Substitutions in a nanobody designed against a Bacillales DUF3888 protein

The target was a DUF3888 domain-containing protein from Bacillales: MRRPSILLVSITLLFLITTKVYSQDELTREKLLEETLLVRFDPTILEITDKLFMCERIIDIKRVDGDRKHEITIEVVTFEQAHSPPYDLFRITLIDTPSEINVINVKRARNLSTEQLNKHCGFKEGDM

The starting nanobody, numbered sequentially along its chain, was: EVQLLESGGGLVQPGGSLRLSCAASGRIFRIWIMAWFRQAPGKERELVSEISIAGRANYADSVKGRFTISRDNSKNTLYLQMNSLKPEDTAVYYCNALIQVDDETSDYWGQGTLVTVSS

Structure prediction before any mutation:
């Protein structure tokens, strides 16, 4: 009297469970915190750039005077209609407090090359 | 893996309305921009409207005041409300999106939906 191995079913199920966990992308706590801050700053960024933008990221955060005042540096890439060039890099430094957001510096690099765009955005050449 | 699927095209009388939809599916981290393009027979593909992740929209001059773009980020779905349609709006309408998958950002295109405004 032979029964199909419960071990084969268990091994297959374990493999499927492991594959699902391994193949799923998880949003890290750090990425979610960054996203939360960037959403807060979107209106301020849009006022500065006066253009649609992509590839928004926080590149630096510093405490300034205790735990309620931070200097934050954000990069975005702006574009023209239809995701078209020129692509400009904005680097915006602001002071964030519970009561206000103050922009203290804005730098703009105009007309990024394809290589610079790919570096800042992970943009795949050839999809255009 | 990532797919854009348009719907809502069809035949309509001049002055009529249509609502296009585009659903994005697959492994998507973030959609930076969604857009509608159109291509009429014998013409180049042109931008109709685009909308950023933050909800700021742009429109081609030929559709301003008649078309409204919107996106639902919870469903990764793009809409185009087309009112006061003209024979000149007859085209295949394409969904386009600038999508981040993992650390890579690329343009993706749907297969299009035909809108015919009868003369």
């Amino acid at each position: 009297m032979r029964r199909p191995s419960i071990l084969l079913v268990s091994i297959t199920l374990l493999f499927l469970i492991t594959t699902k966990v391994y193949s799923q992308d998880e949003l890290t706590r750090e990425k979610l915190l960054e996203e939360t801050l960037l959403v807060r700053f979107d209106p301020t960024i849009l006022e500065i750039t006066d253009k649609l933008f992509m590839c928004e990221r926080i590149i630096d955060i510093k405490r300034v005077d205790g735990d309620r005042k931070h200097e934050i540096t954000i990069e975005v890439v702006t574009f023209e209609q239809a995701h078209s060039p020129p692509y400009d890099l904005f680097r915006i430094t602001l002071i964030d407090t519970p009561s206000e957001i103050n922009v203290i510096n804005v730098k703009r690099a105009r007309n990024l090359s394809t290589e610079q765009l790919n570096k800042h955005c992970g943009f795949k050449e050839g999809d255009m | 893996e990532v797919q854009l699927l348009e719907s809502g095209g069809g035949l309509v009388q001049p002055g009529g309305s249509l609502r296009l939809s585009c659903a994005a599916s697959g492994r998507i981290f973030r959609i930076w921009i969604m857009a509608w393009f159109r291509q009429a027979p014998g013409k180049e593909r042109e931008l109709v409207s685009e909308i950023s992740i933050a909800g700021r929209a742009n429109y081609a001059d030929s559709v301003k005041g008649r078309f409204t773009i919107s996106r639902d980020n919870s469903k990764n779905t793009l809409y185009l409300q087309m009112n006061s349609l003209k024979p000149e709006d007859t085209a295949v309408y394409y969904c386009n999106a600038l999508i981040q998958v993992d650390d890579e950002t690329s343009d993706y295109w749907g297969q299009g939906t035909l809108v015919t405004v009868s003369s």

Every structure and binding outcome here was computed, and nothing was measured.

The first step was R56Y/T105Y/D107H. In the nanobody's CDR2, R56 lay against target L46 and L52. In CDR3, T105 hydrogen-bonded to the backbone of target C121 and G122 and rested on F123, while D107 hydrogen-bonded to target H83. Predicted affinity was far lower, and the starting design remained the parent. The variant could not be placed reliably on the target. A bulky tyrosine may fit poorly where threonine ran close to the target's backbone, but any of the three substitutions could have been responsible.

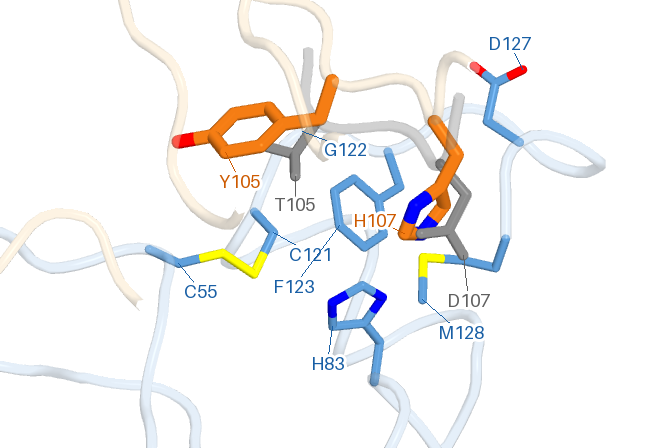
T105Y and D107H are shown near target H83, C121, G122 and F123, with old side chains in gray, new ones in orange and target residues in blue. These views use one predicted model apiece and draw its polar contacts as dashes; only those that persist from model to model count as bonds in the text.

Next, D102A removed a negative charge from a CDR3 position that had no consistent contact with the target. The variant was less likely to bind, by the model, and was dropped. Alanine found no lasting partner either, so the contacts did not explain the loss.

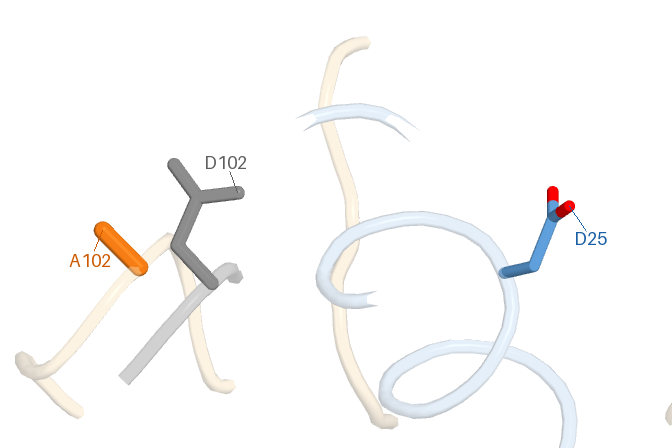
D102A is shown with target D25.

Two residues along, E104P replaced a glutamate that leaned on target K124 and formed a salt bridge with it. Predicted affinity fell far below the parent's, and no dependable complex emerged. Proline cannot pair with a lysine and also restricts the backbone, so it may have both removed an attraction and bent the neighboring stretch of CDR3 out of position.

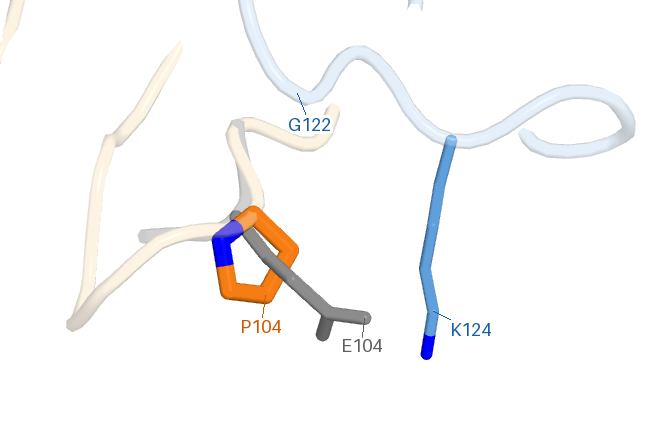
E104P is laid onto the parent's pose beside target G122 and K124.

In CDR1, F29S exchanged a phenylalanine resting on target L27 for a small polar residue. By the model, this design was much less likely to bind, and it was set aside. Its position on the target was uncertain. In this parent, the ring may have helped to seat CDR1, through its contact with the leucine or by shaping the loop.

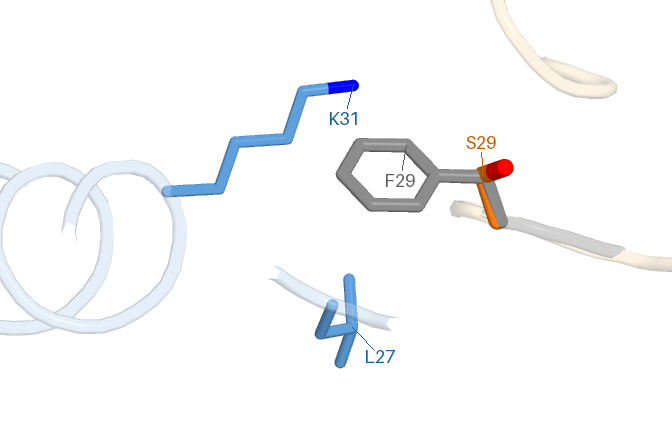
F29S is overlaid on the parent's pose near target L27 and K31.

A35G took a methyl group from the end of CDR1, where alanine made no regular contact with the target. Predicted affinity was about the same, and the parent stayed. Glycine was just as uninvolved, which suggested that the methyl contributed little to the interface.

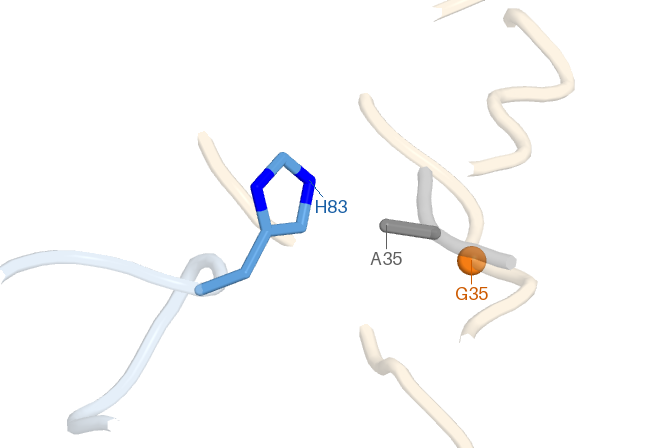
A35G is shown with target H83.

The following step, D107E, lengthened the CDR3 acid that hydrogen-bonded to target H83 by one carbon. Predicted affinity was higher, and the variant became the parent. E107 only brushed target H83 and D127, but nanobody L98 now settled against H83. The benefit may therefore have been indirect, with the longer side chain keeping the charge while allowing closer packing around the histidine.

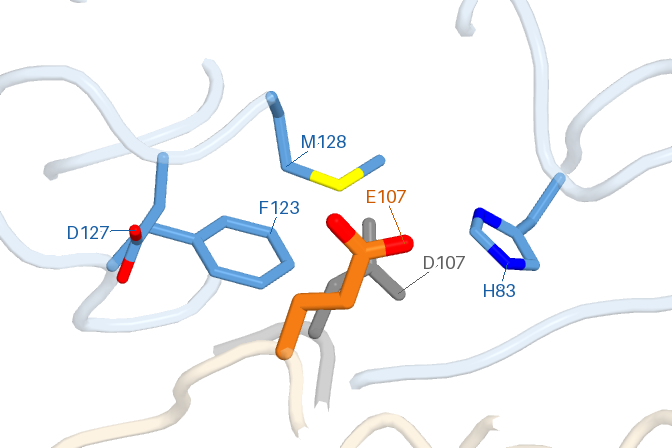
D107E is shown among target H83, F123, D127 and M128.

R30K swapped one positive residue for another in CDR1, where the arginine in this parent only grazed target E35 and E56. The variant was about as likely to bind, by the model, and was not adopted. Lysine made light contact with target E35, and nanobody E107 gained a hydrogen bond to target H83. Either base seemed adequate beside these acidic residues.

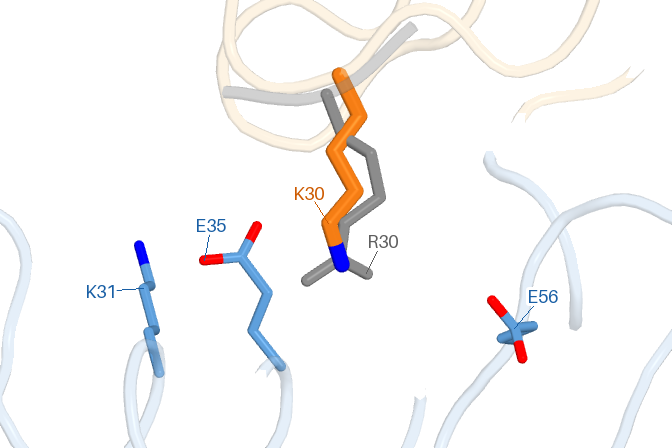
R30K is shown near target K31, E35 and E56.

F29R/Y59W/L98N altered all three CDRs. F29 now lay against target K31, Y59 lightly touched target Q81, and L98 nestled among target H83, F123 and M128. Predicted affinity was much lower, so the parent was retained. There was no trustworthy pose to inspect. Arginine beside a lysine could be repulsive, and a polar asparagine could suit a largely nonpolar patch poorly, but the individual effects could not be separated.

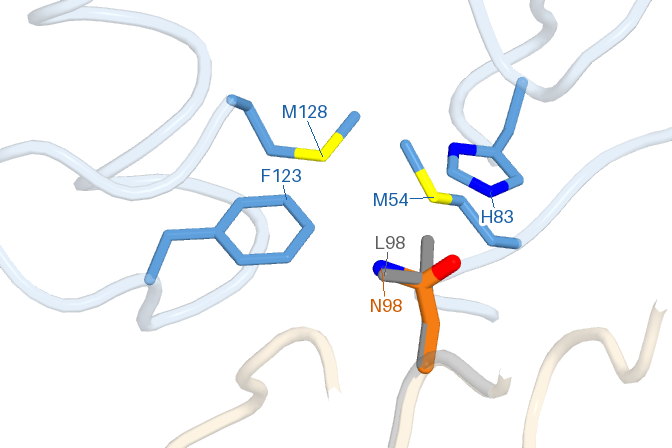
L98N is laid onto the parent's pose among target M54, H83, F123 and M128.

In CDR2, A57G trimmed an alanine that just reached target L52. This left predicted affinity essentially unchanged, and the alanine stayed. Glycine kept the same faint contact, so the methyl group probably added little.

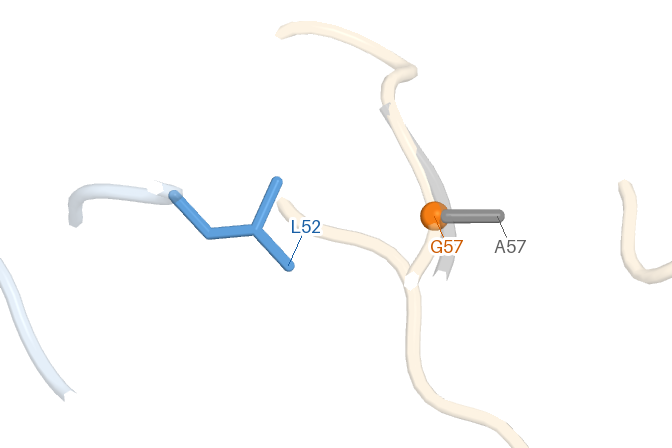
A57G is shown beside target L52.

S52N put an amide in place of the hydroxyl of a CDR2 serine that sat against the target's own residue 52, a leucine. The model rated the variant more likely to bind, and it became the parent, carrying D107E with it. Asparagine kept the leucine contact and added a hydrogen bond to the backbone of target F53. Its longer reach plausibly let it meet a backbone group that serine had missed, without much added bulk.

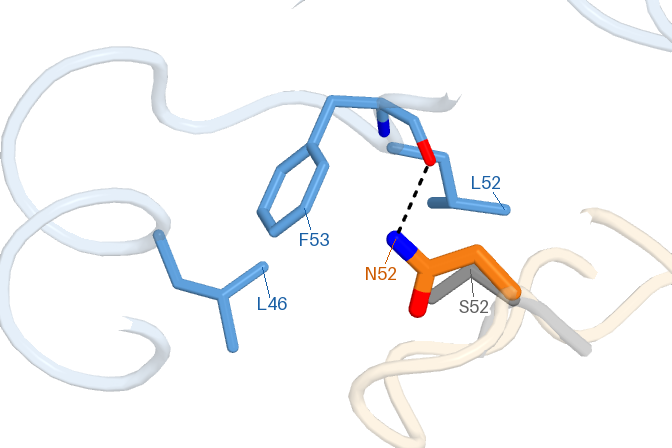
S52N is shown with target L46, L52 and F53.

N58T changed another CDR2 residue lying against target L52. Predicted affinity held roughly level, and the substitution was not kept. Threonine preserved that contact. Elsewhere, nanobody F29 gained a contact with target L27, while nanobody E50 lost its packing against target Q81 and nanobody D103 lost a salt bridge to target K31. These shifts may have offset one another or simply mattered little.

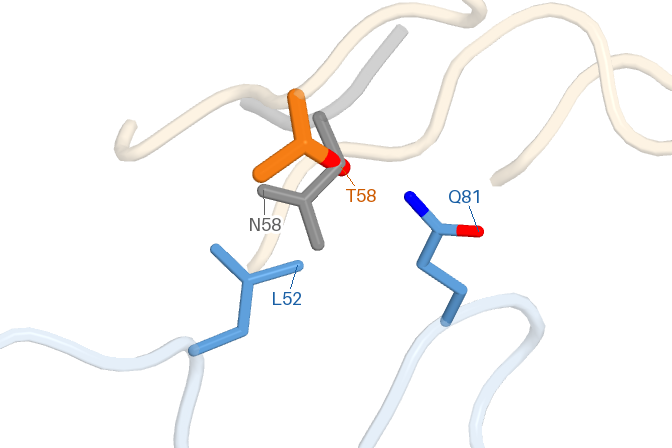
N58T is shown near target L52 and Q81.

The same substitution returned within F29L/N58T/S106W. In the parent, F29 rested on target K31 and N58 on target L52, while S106 in CDR3 skimmed target F123 and D127. The combination was far less likely to bind, by the model, and was discarded without yielding a reliable complex. Since N58T alone had been neutral, suspicion fell on the other two or on their combination with it. Tryptophan may have been too large for the serine's place.

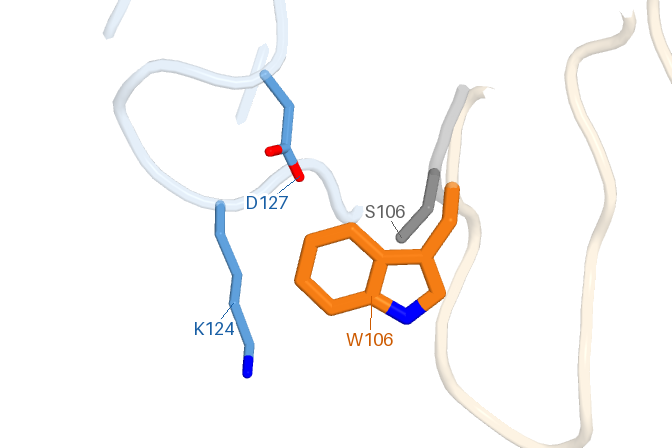
S106W is overlaid on the parent's pose near target K124 and D127.

Then came F29S/R56G/L98I. F29 contacted target K31, R56 stretched across target L46 and L52, and L98 lay against target H83 and M128. Predicted affinity rose, and all three substitutions passed into the new parent. S29 had no persistent contact, G56 scarcely reached the two leucines, and I98 sat against target H83 and F123. Nanobody R30 gained a salt bridge to target E35 and nanobody N58 a contact with target Q81, while the bridge from nanobody D103 to target K31 disappeared.

F29S alone had sharply lowered predicted affinity in the starting design, so its effect evidently depended on the surrounding sequence. Isoleucine may have fitted the aromatic patch better, or the smaller residues may have let the loops resettle, but no substitution could be credited individually.

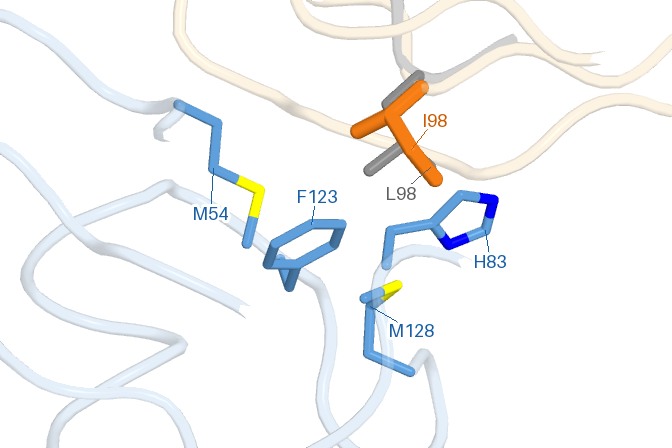
L98I is shown among target M54, H83, F123 and M128.

N52P replaced the CDR2 asparagine that touched target L52 and hydrogen-bonded to the F53 backbone. The result was a lower predicted affinity, and the parent stood. Proline contacted target L52 and F79 but made no hydrogen bond. Nanobody A54 also lost contact with target L46, as did nanobody N58 with target L52. The missing bond and a distorted loop were both plausible causes.

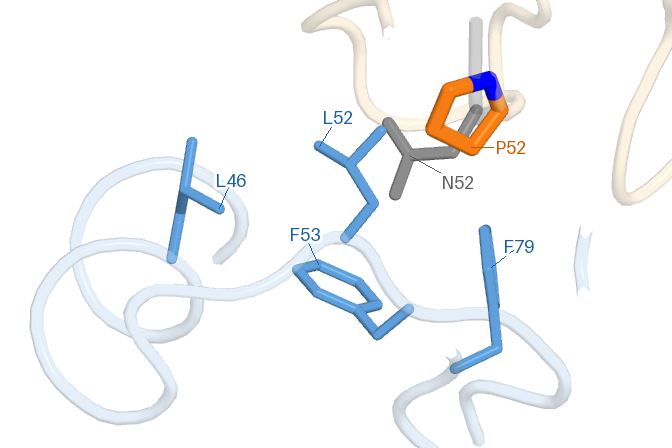
N52P is shown with target L46, L52, F53 and F79.

At the same position, N52W put a large aromatic ring where asparagine met target L52 and F53. By the model, this variant was much less likely to bind, and N52 was retained. Tryptophan lay against target L46, L52 and F53 and still hydrogen-bonded to the F53 backbone. However, nanobody R30 lost its salt bridge to target E35, and nanobody I33 and A54 parted from target M54 and D42, respectively. Its bulk probably gained local contacts at the cost of displacing other parts of the interface.

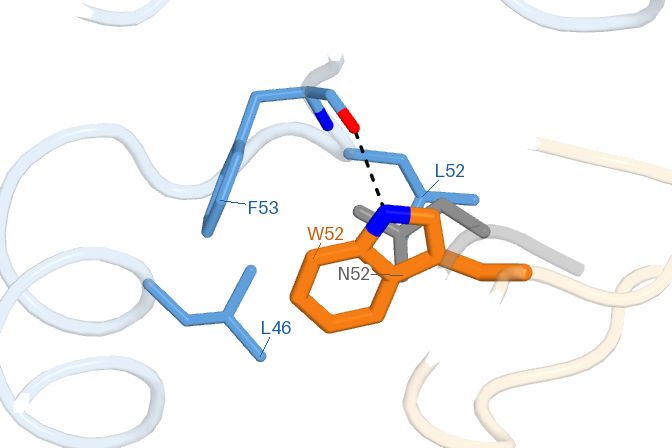
N52W is shown with target L46, L52 and F53.

In CDR1, I33D introduced an acid where isoleucine fitted against target M54, F79 and H83. Predicted affinity dropped steeply, and the variant, which had no well-defined pose, was left behind. The likely reason was that aspartate covers less nonpolar surface, and burying its charge against methionine and phenylalanine would strip away water with little in return.

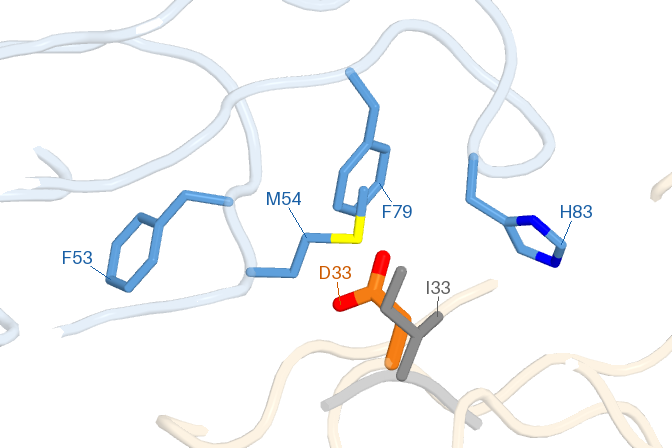
I33D is laid onto the parent's pose near target M54, F79 and H83.

N52D/D102S/T105A spanned CDR2 and CDR3. N52 engaged target L52 and F53, D102 had no regular partner, and T105 bonded to the backbone of target C121 and G122 while resting on F123. The model judged the variant less likely to bind, and it was not carried forward. D52 kept the asparagine's contacts, and S102 remained free. A105 kept the backbone pairing with target G122 and the F123 contact but lost the bond to C121. The missing hydroxyl was one possible cause, though the new charge at 52 could also have mattered, and removing D102's charge had been unfavorable before.

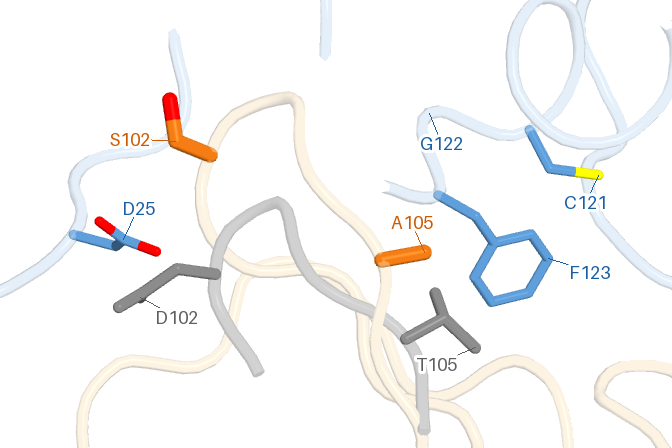
T105A and D102S are shown with target D25, C121, G122 and F123.

Y59V shrank a CDR2 tyrosine whose backbone hydrogen-bonded to target Q81. Predicted affinity hardly moved, and the parent stayed in place. Valine made only a glancing contact with Q81, suggesting that neither the ring nor that bond was essential.

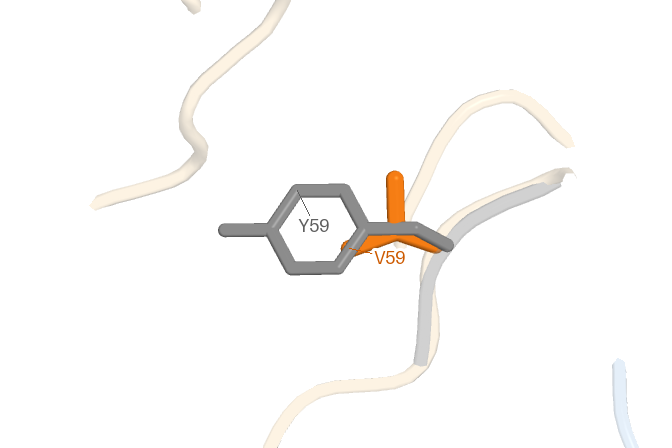
Y59V is shown with no target residue close enough to be drawn.

The best design overall carried F29S/S52N/R56G/L98I/D107E. Its predicted affinity was far higher than the starting nanobody's, and its interface was modelled with confidence.

Its sequence was: EVQLLESGGGLVQPGGSLRLSCAASGRISRIWIMAWFRQAPGKERELVSEINIAGGANYADSVKGRFTISRDNSKNTLYLQMNSLKPEDTAVYYCNAIIQVDDETSEYWGQGTLVTVSS

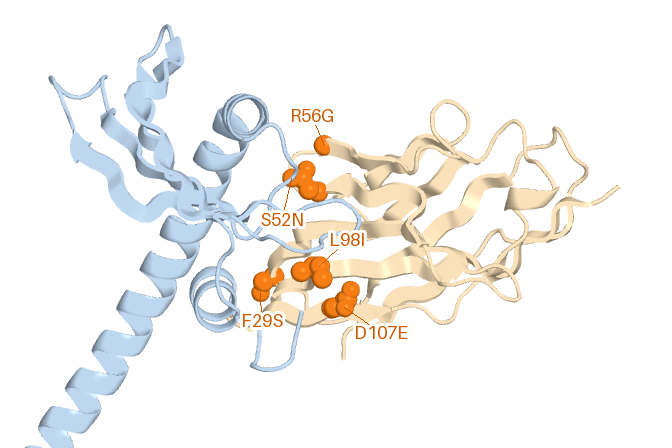
The whole final complex is shown with the target in pale blue, the nanobody in pale orange and the side chains that differ from the start as orange spheres.

Against this target, the predictions favored nonpolar side chains on the loops around M54, F79, H83 and F123. Nanobody I33 and I98 covered those residues, with W32 lying along target M54, C55 and E56, and framework F37 and L47 meeting target A82. Polar groups complemented this packing: nanobody E50 bonded to the backbone of target A82 and H83, and nanobody N96 to H83. Of these positions, only 33 and 98 were varied, so the case for the rest came from the modelled structure alone.

In CDR2, the predictions favored a compact hydrogen-bonding residue at 52, with asparagine reaching the target's F53 backbone, while nanobody A54 and N58 rested on target L46 and L52, respectively. In CDR3, they favored glutamate over aspartate at 107, keeping the aspartate at 102, and probably threonine at 105 along target C121 to F123. Complementary charges completed the interface, with nanobody E104 facing target K124 and a base at nanobody position 30 facing target E35.

The substitutions to avoid, by the model, were an acid at 33, proline at 52 or 104, and tryptophan at 52. A polar residue at 98 and large aromatics at 105 or 106 were also suspect, though seen only in combinations. Nanobody positions 35, 57, 58 and 59 tolerated the single substitutions tried, whereas the phenylalanine at 29 proved dispensable only alongside other changes.